Predicted effects of substitutions in a minibinder against ribosomal protein S18-alanine N-acetyltransferase

The target was ribosomal protein S18-alanine N-acetyltransferase, with the sequence: MQVVPRLSVERMRYEDIATVQQIEREIFLSPWPKNAYASELSQNRQACYLVLRQGAVIVGYAGIWRVAQEAHVTTIGVRASDQRRGYGTALFAALIHRAYEMGARWITLEVRSSNLHAMRLYERFGFKEIGRRRGYYTDNGEDAVIMWSDSIHAPSFKRRFAQILSGIQAAGVGDSPPPEYPSS

The starting minibinder had the sequence: MDEKELKEFKEVIKQVKEKLAKEGSEEGVQALDIIDENEELFKRFVKLALDYGLPASKFDVDDEDQFRLFKFIYIEFAKSDPEMQEKLKELQ

This is the structural model for those sequences.
Amino acid sequence: MQVVPRLSVERMRYEDIATVQQIEREIFLSPWPKNAYASELSQNRQACYLVLRQGAVIVGYAGIWRVAQEAHVTTIGVRASDQRRGYGTALFAALIHRAYEMGARWITLEVRSSNLHAMRLYERFGFKEIGRRRGYYTDNGEDAVIMWSDSIHAPSFKRRFAQILSGIQAAGVGDSPPPEYPSS
Amino acid sequence: MDEKELKEFKEVIKQVKEKLAKEGSEEGVQALDIIDENEELFKRFVKLALDYGLPASKFDVDDEDQFRLFKFIYIEFAKSDPEMQEKLKELQ
């Protein structure tokens, strides 16, 4: 029987940045500036950045920034466009867990109004639309949909999260907190 | 933005500070005091809130979506305004 390499979620390291930026250029029209990830990893103590691996291969990445009791998803991307493989679900679940460990009670994000697949994923985790910013995306003038979670400490949220998590075959999604990034 | 909008947003901030105080969010109240007490920060915050369409004249902090939108705007302001970032460091 052939063993399929396991999905795992780990903290992003400096050596991962080049691969992350390659993935970013494949899926976003307006990628982050070249040195932004290095700056975030070395200097932003309120942030956590993750990579999703299939075996040794990075297939996704995400980031979150905690401000007070709220966490803002700063970026999230998956190399494979095939949502049937569960990559987006695993990565987002890990991001929620890290937000919980960082002391956040709510999570918020922006998403393109045309990205119905991402919005359905977020709704599955209990996020809902609370507003829009017109013309937020400068490439085509598209609106941003602002979405917000219920309290991630609420029993109903935890039950929903546990149910989703039980279907995820990936290491590092609900494990120990990721190691701290080195100080620069 | 006009004097009426500025007055309406003073009331918005007042409502939010009262709710945060009831929730025990001392840091949240302190952050809004920084904005409320600095005329130029306040004006920049109001400009951002207008871009997001916060309904200041009809604002109801007990409307969960309006309260969450206010908090989202605050996060965006804290993320993007250098003076606000510096003043928040002084609280920590």

All structures and outcomes described here were computed, and none was confirmed by experiment.

The starting design served as the first template. In it, Y52E replaced a helix 3 tyrosine that hydrogen-bonded to target R133 and lay against R133 and I146. The mutant ranked worse and was set aside. It could not be placed reliably on the target. Although glutamate can pair with arginine, it probably could not replace the broad surface of the ring.

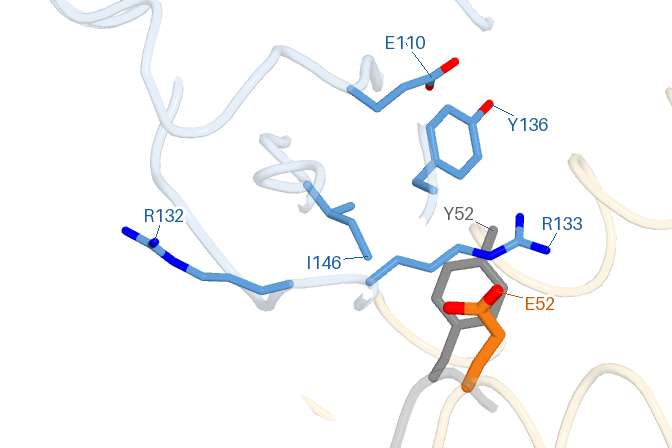
Y52E with target E110, R132, R133, Y136 and I146, showing the old side chain in gray, the new one in orange and target residues in blue. The close-ups each come from a single predicted structure, whose polar contacts are dashed; the text counts only contacts that most of the models share.

L69A shortened a helix 4 leucine that only grazed target I130. This was predicted to diminish binding, and leucine was retained. No dependable binding mode emerged. So light a contact did not readily explain the result, although the leucine may have supported the packing around it.

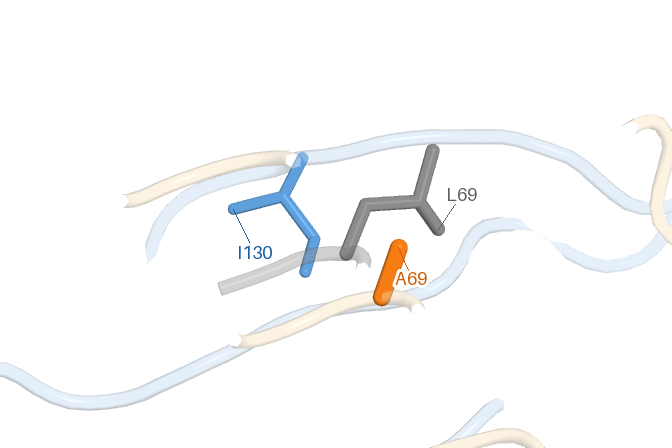
L69A beside target I130.

L69K exchanged the same leucine, at the edge of target I130, for a long, positively charged side chain. The mutant also ranked worse than the template, and its position on the target was uncertain. Together with the alanine result, this suggested that the site needed nonpolar bulk and that length alone was insufficient.

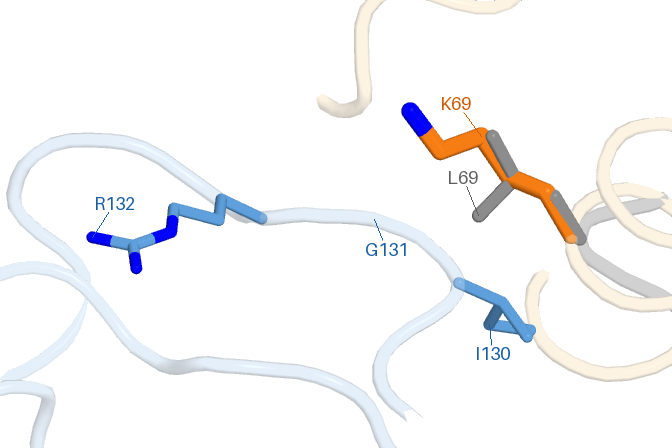
L69K laid onto the template's pose, with target I130, G131 and R132.

F72H altered a helix 4 phenylalanine that rested against target H72, T108, L109, E110 and I146. The substitution was predicted to boost binding and was carried forward. Binder H72 formed hydrogen bonds to target T108 and E110 and kept most of the packing, trading target H72 for W148. Nearby, binder K79 packed against target H72, while binder E76 lost its hydrogen bond to that residue. Histidine probably suited this partly polar strand surface because it combined a flat ring with hydrogen-bonding nitrogens.

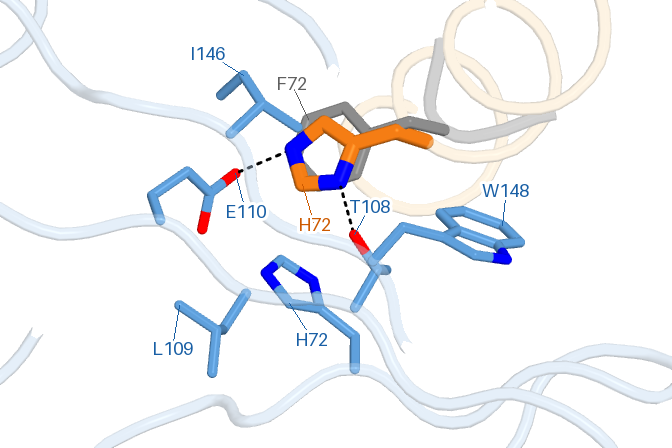
Binder F72H among target H72, T108, L109, E110, I146 and W148.

I75A trimmed a helix 4 isoleucine that contacted target E70 and H72 in the new template. The ranking was essentially unchanged, and isoleucine was kept. Alanine touched target V67 and H72. Binder Y74 and A78 lost contact with target V67, but binder D51 gained a backbone hydrogen bond with target R134, so small adjustments may have offset the missing bulk.

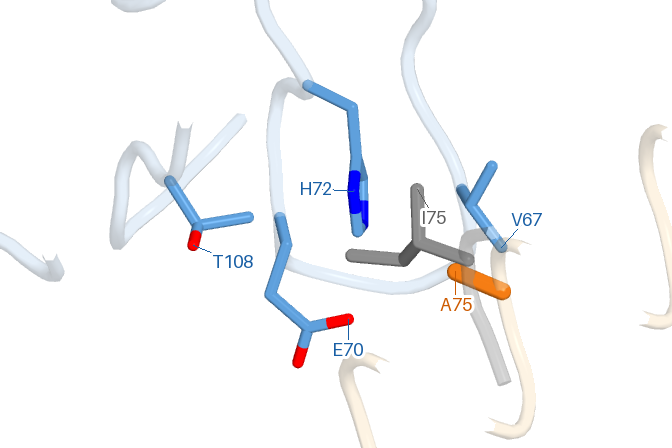
I75A with target V67, E70, H72 and T108.

D65H replaced the helix 4 aspartate that formed a salt bridge with target K128. Predicted binding diminished, so the template stood. Histidine lay against target I130 and no longer paired with the lysine. A mostly neutral ring was probably a poor exchange for a negative charge here, particularly with the positive binder R68 also near target K128 in the template.

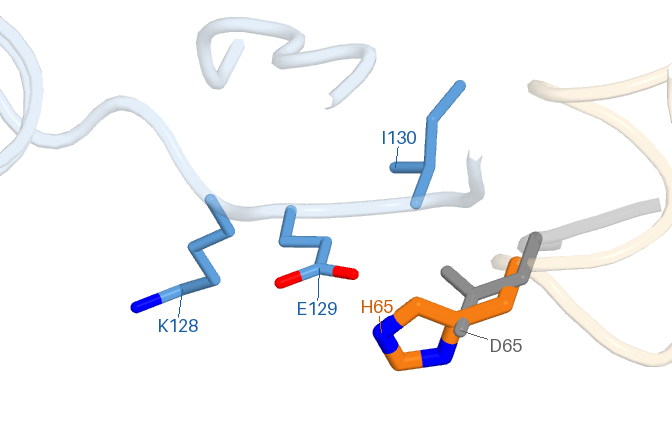
D65H near target K128, E129 and I130.

E27D+E76L changed two binder glutamates. E27, in helix 2, formed a salt bridge with target R66 and touched A68, whereas E76, in helix 4, sat near the like charge of target E110. The mutant ranked far worse, and neither substitution was kept. The modelled complex was too uncertain to interpret, and the loss could not be assigned to either change.

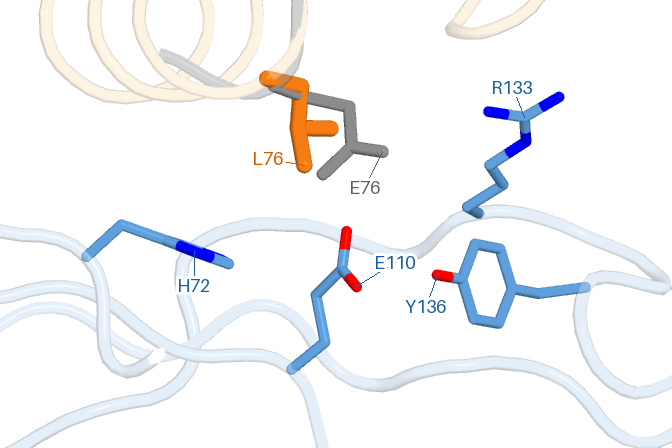
E76L with target H72, E110, R133 and Y136.

E27N alone put a shorter, neutral amide in place of the glutamate that reached target R66 and A68. It made no appreciable difference to predicted binding and was not adopted. Asparagine had no persistent contact with the target, which implied that the salt bridge to R66 contributed little, as is common for ion pairs exposed to water.

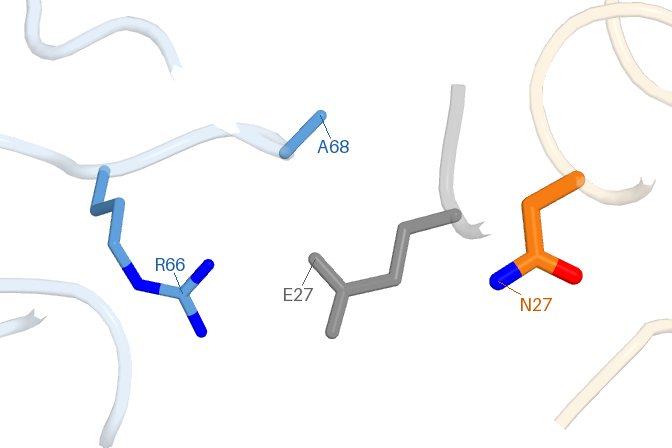
E27N beside target R66 and A68.

K89Q neutralized a helix 5 lysine that had no stable partner on the target. The mutant ranked about level with the template, which was retained. Glutamine likewise made no lasting contact, consistent with a position outside the interface.

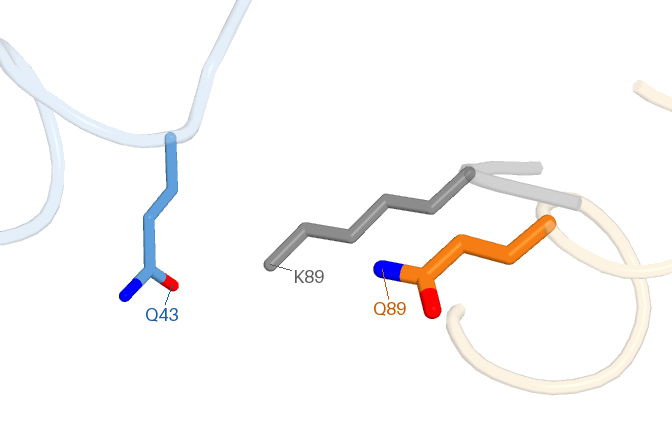
K89Q with target Q43.

E76V placed a small, branched, nonpolar side chain where the binder's glutamate had approached target E110. This mutant ranked better and became the template. Valine only brushed target H72, E110 and R133, so relief of charge repulsion was a likelier cause than new packing at that site. Leucine had removed the same charge in E27D+E76L, where its larger size or the accompanying substitution may have outweighed the benefit.

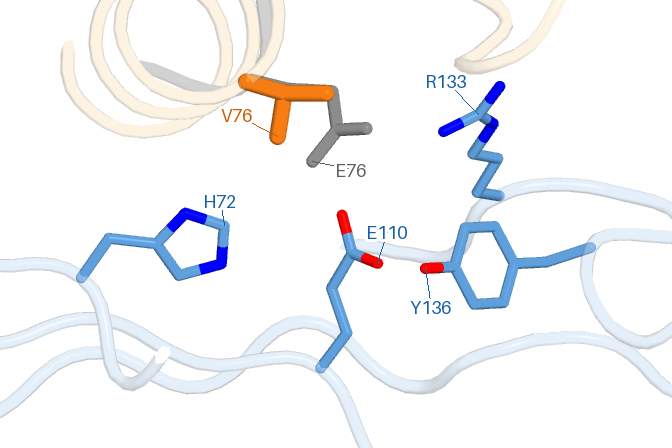
E76V with target H72, E110, R133 and Y136.

G53D+Y74L combined a change at a loop glycine, which made no consistent target contact, with one at a helix 4 tyrosine that leaned on target V67. The pair was predicted to boost binding, and both entered the template. Binder D53 lightly touched target R132, and binder L74 made no sustained contact. Elsewhere, binder L69 gained packing against target G131 and I146, and binder E27 hydrogen-bonded to the backbone of target A68. Attraction to R132 or a subtle reseating of helix 4 could have helped, but neither substitution was tested alone.

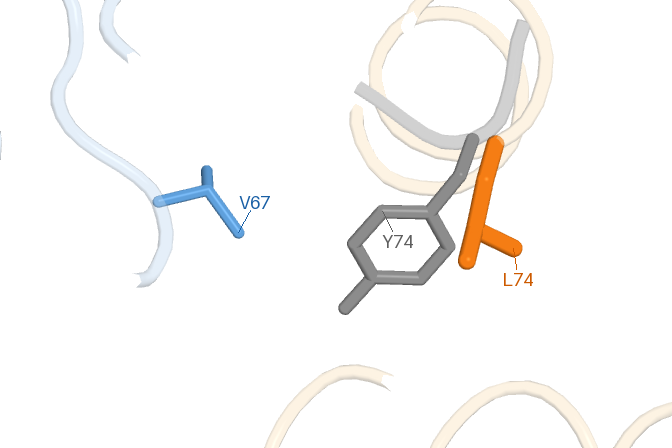
Y74L beside target V67.

E27L replaced the helix 2 glutamate, which now both touched target A68 and hydrogen-bonded to its backbone. The result ranked better, and leucine was carried forward. It kept the packing against A68 without the hydrogen bond, and the backbone of binder L50 lost its bond to target R134. A nonpolar side chain probably matched the alanine's methyl group while avoiding the cost of stripping water from a charge. This also fitted the neutral outcome of E27N, which had removed the charge but given up the contact.

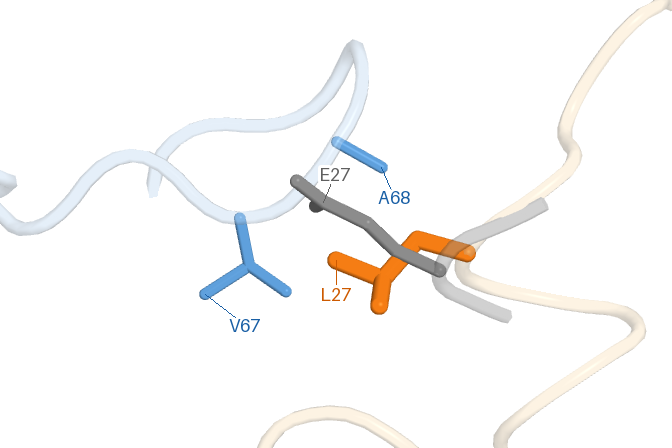
E27L next to target V67 and A68.

L69I+H72I introduced two isoleucines into helix 4. Binder L69 had lain against target I130, G131 and I146, and binder H72 had hydrogen-bonded to target T108 and E110 while touching I146. Predicted binding diminished sharply, and the mutant was discarded. No reliable arrangement of the complex was obtained. Isoleucine cannot make histidine's side-chain hydrogen bonds, and it branches closer to the backbone than leucine, so either substitution could have disturbed the fit.

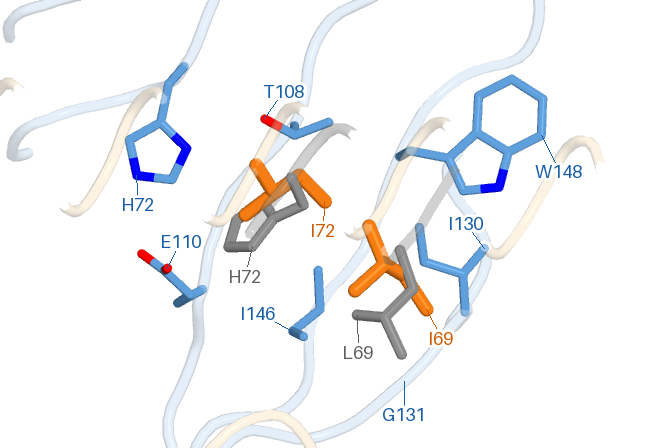
Binder L69I+H72I with target H72, T108, E110, I130, G131, I146 and W148.

Y52Q substituted an amide for the tyrosine ring that covered target R133 and I146. The mutant ranked far worse, leaving the template as it was. Glutamine preserved both the hydrogen bond and the packing with R133 but did not reach I146, and binder H72 lost its hydrogen bond to target T108. Taken with Y52E, this suggested that a polar partner for R133 was not enough and that the ring's reach to I146 mattered.

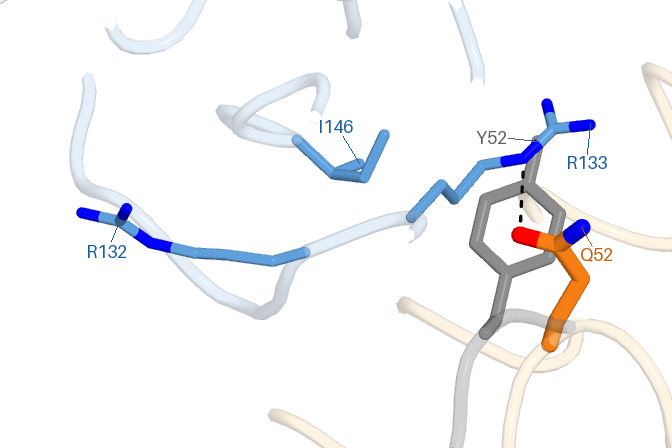
Y52Q with target R132, R133 and I146.

L48V+R68T shortened a helix 3 leucine in marginal contact with target R133 and a helix 4 arginine that lay on target W148, near the positive K128. Together they were predicted to diminish binding greatly and were dropped. Binder V48 still skimmed R133, binder T68 contacted target I130 and W148, and binder I75 lost contact with target V67. These modest shifts did not account for so large a decline. Both new residues are beta-branched and may have destabilized their helices, but their effects were not separated.

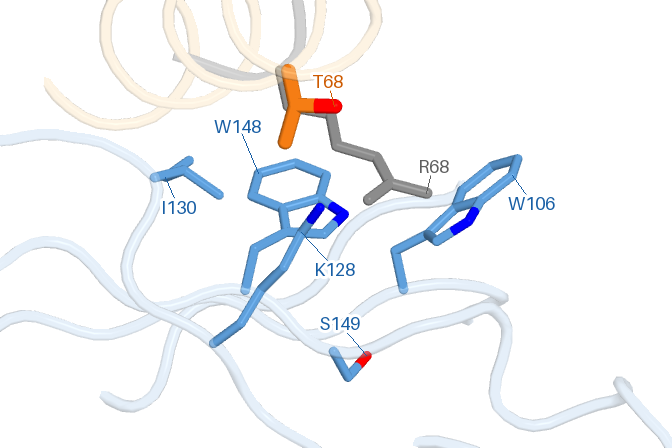
R68T with target W106, K128, I130, W148 and S149.

R68K exchanged that same arginine, beside target W148 and K128, for the other long basic residue. Predicted binding held steady, and arginine stayed in the template. Lysine lay against target I130 and W148, so the guanidinium group appeared dispensable. Threonine had touched the same residues, which left length, charge, helix preference or L48V as possible sources of the difference.

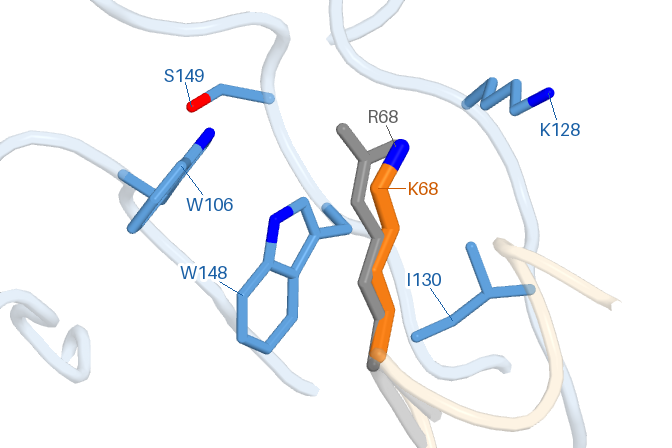
R68K with target W106, K128, I130, W148 and S149.

Y52Q+R68W replaced both the tyrosine on target R133 and I146 and the arginine on target W148. The combination ranked far worse than the template and was not kept. Its placement on the target was unresolved. Because Y52Q alone had caused a large decline, tryptophan evidently did not rescue it, although its own effect remained unknown.

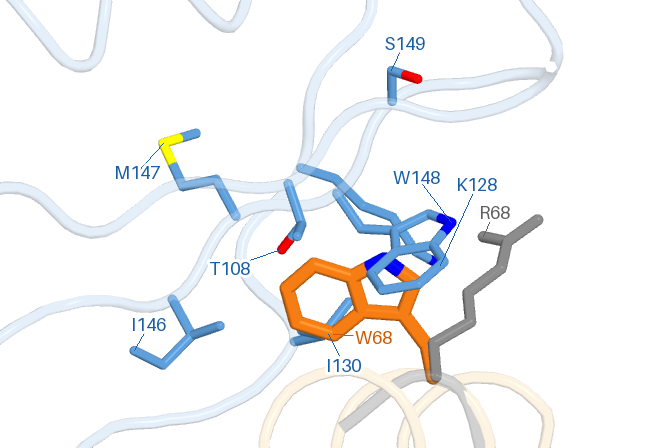
R68W laid onto the template's pose, with target T108, K128, I130, I146, M147, W148 and S149.

The best design overall carried E27L+G53D+F72H+Y74L+E76V. It ranked far better than the starting design, and its interface was predicted with confidence. Its sequence was: MDEKELKEFKEVIKQVKEKLAKEGSELGVQALDIIDENEELFKRFVKLALDYDLPASKFDVDDEDQFRLFKHILIVFAKSDPEMQEKLKELQ

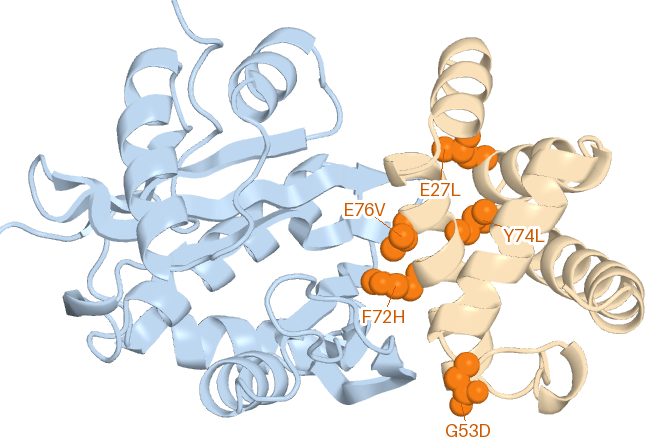
The whole final complex, with the target in pale blue, the binder in pale orange and side chains that differ from the start as orange spheres.

Overall, the predictions favored a binder that laid helix 4 across the target's strands, with helix 3 engaging target R133 through D51 and Y52. The clearest preferences were for tyrosine at binder position 52 to span target R133 and I146, histidine at 72 to hydrogen-bond with target T108 and E110, leucine at 69 against target I130, G131 and I146, and aspartate at 65 opposite target K128. Small, uncharged valine was preferred at binder position 76 near target E110, and nonpolar leucine at 27 beside target A68. Binder D53 and L74 were supported only as a pair. Binder K71, paired with target E70, and binder K79, against target W65 and H72, also lined the interface but were never varied.

The models tolerated lysine at binder position 68, alanine at 75 and glutamine at 89. They disfavored removing the ring at 52, shrinking or charging 69, giving up the salt bridge at 65 and leaving an acid at 76. Mutants with beta-branched residues at 69 and 72, or at 48 and 68, also ranked far worse, although the gain from V76 indicated that such residues had to be judged site by site.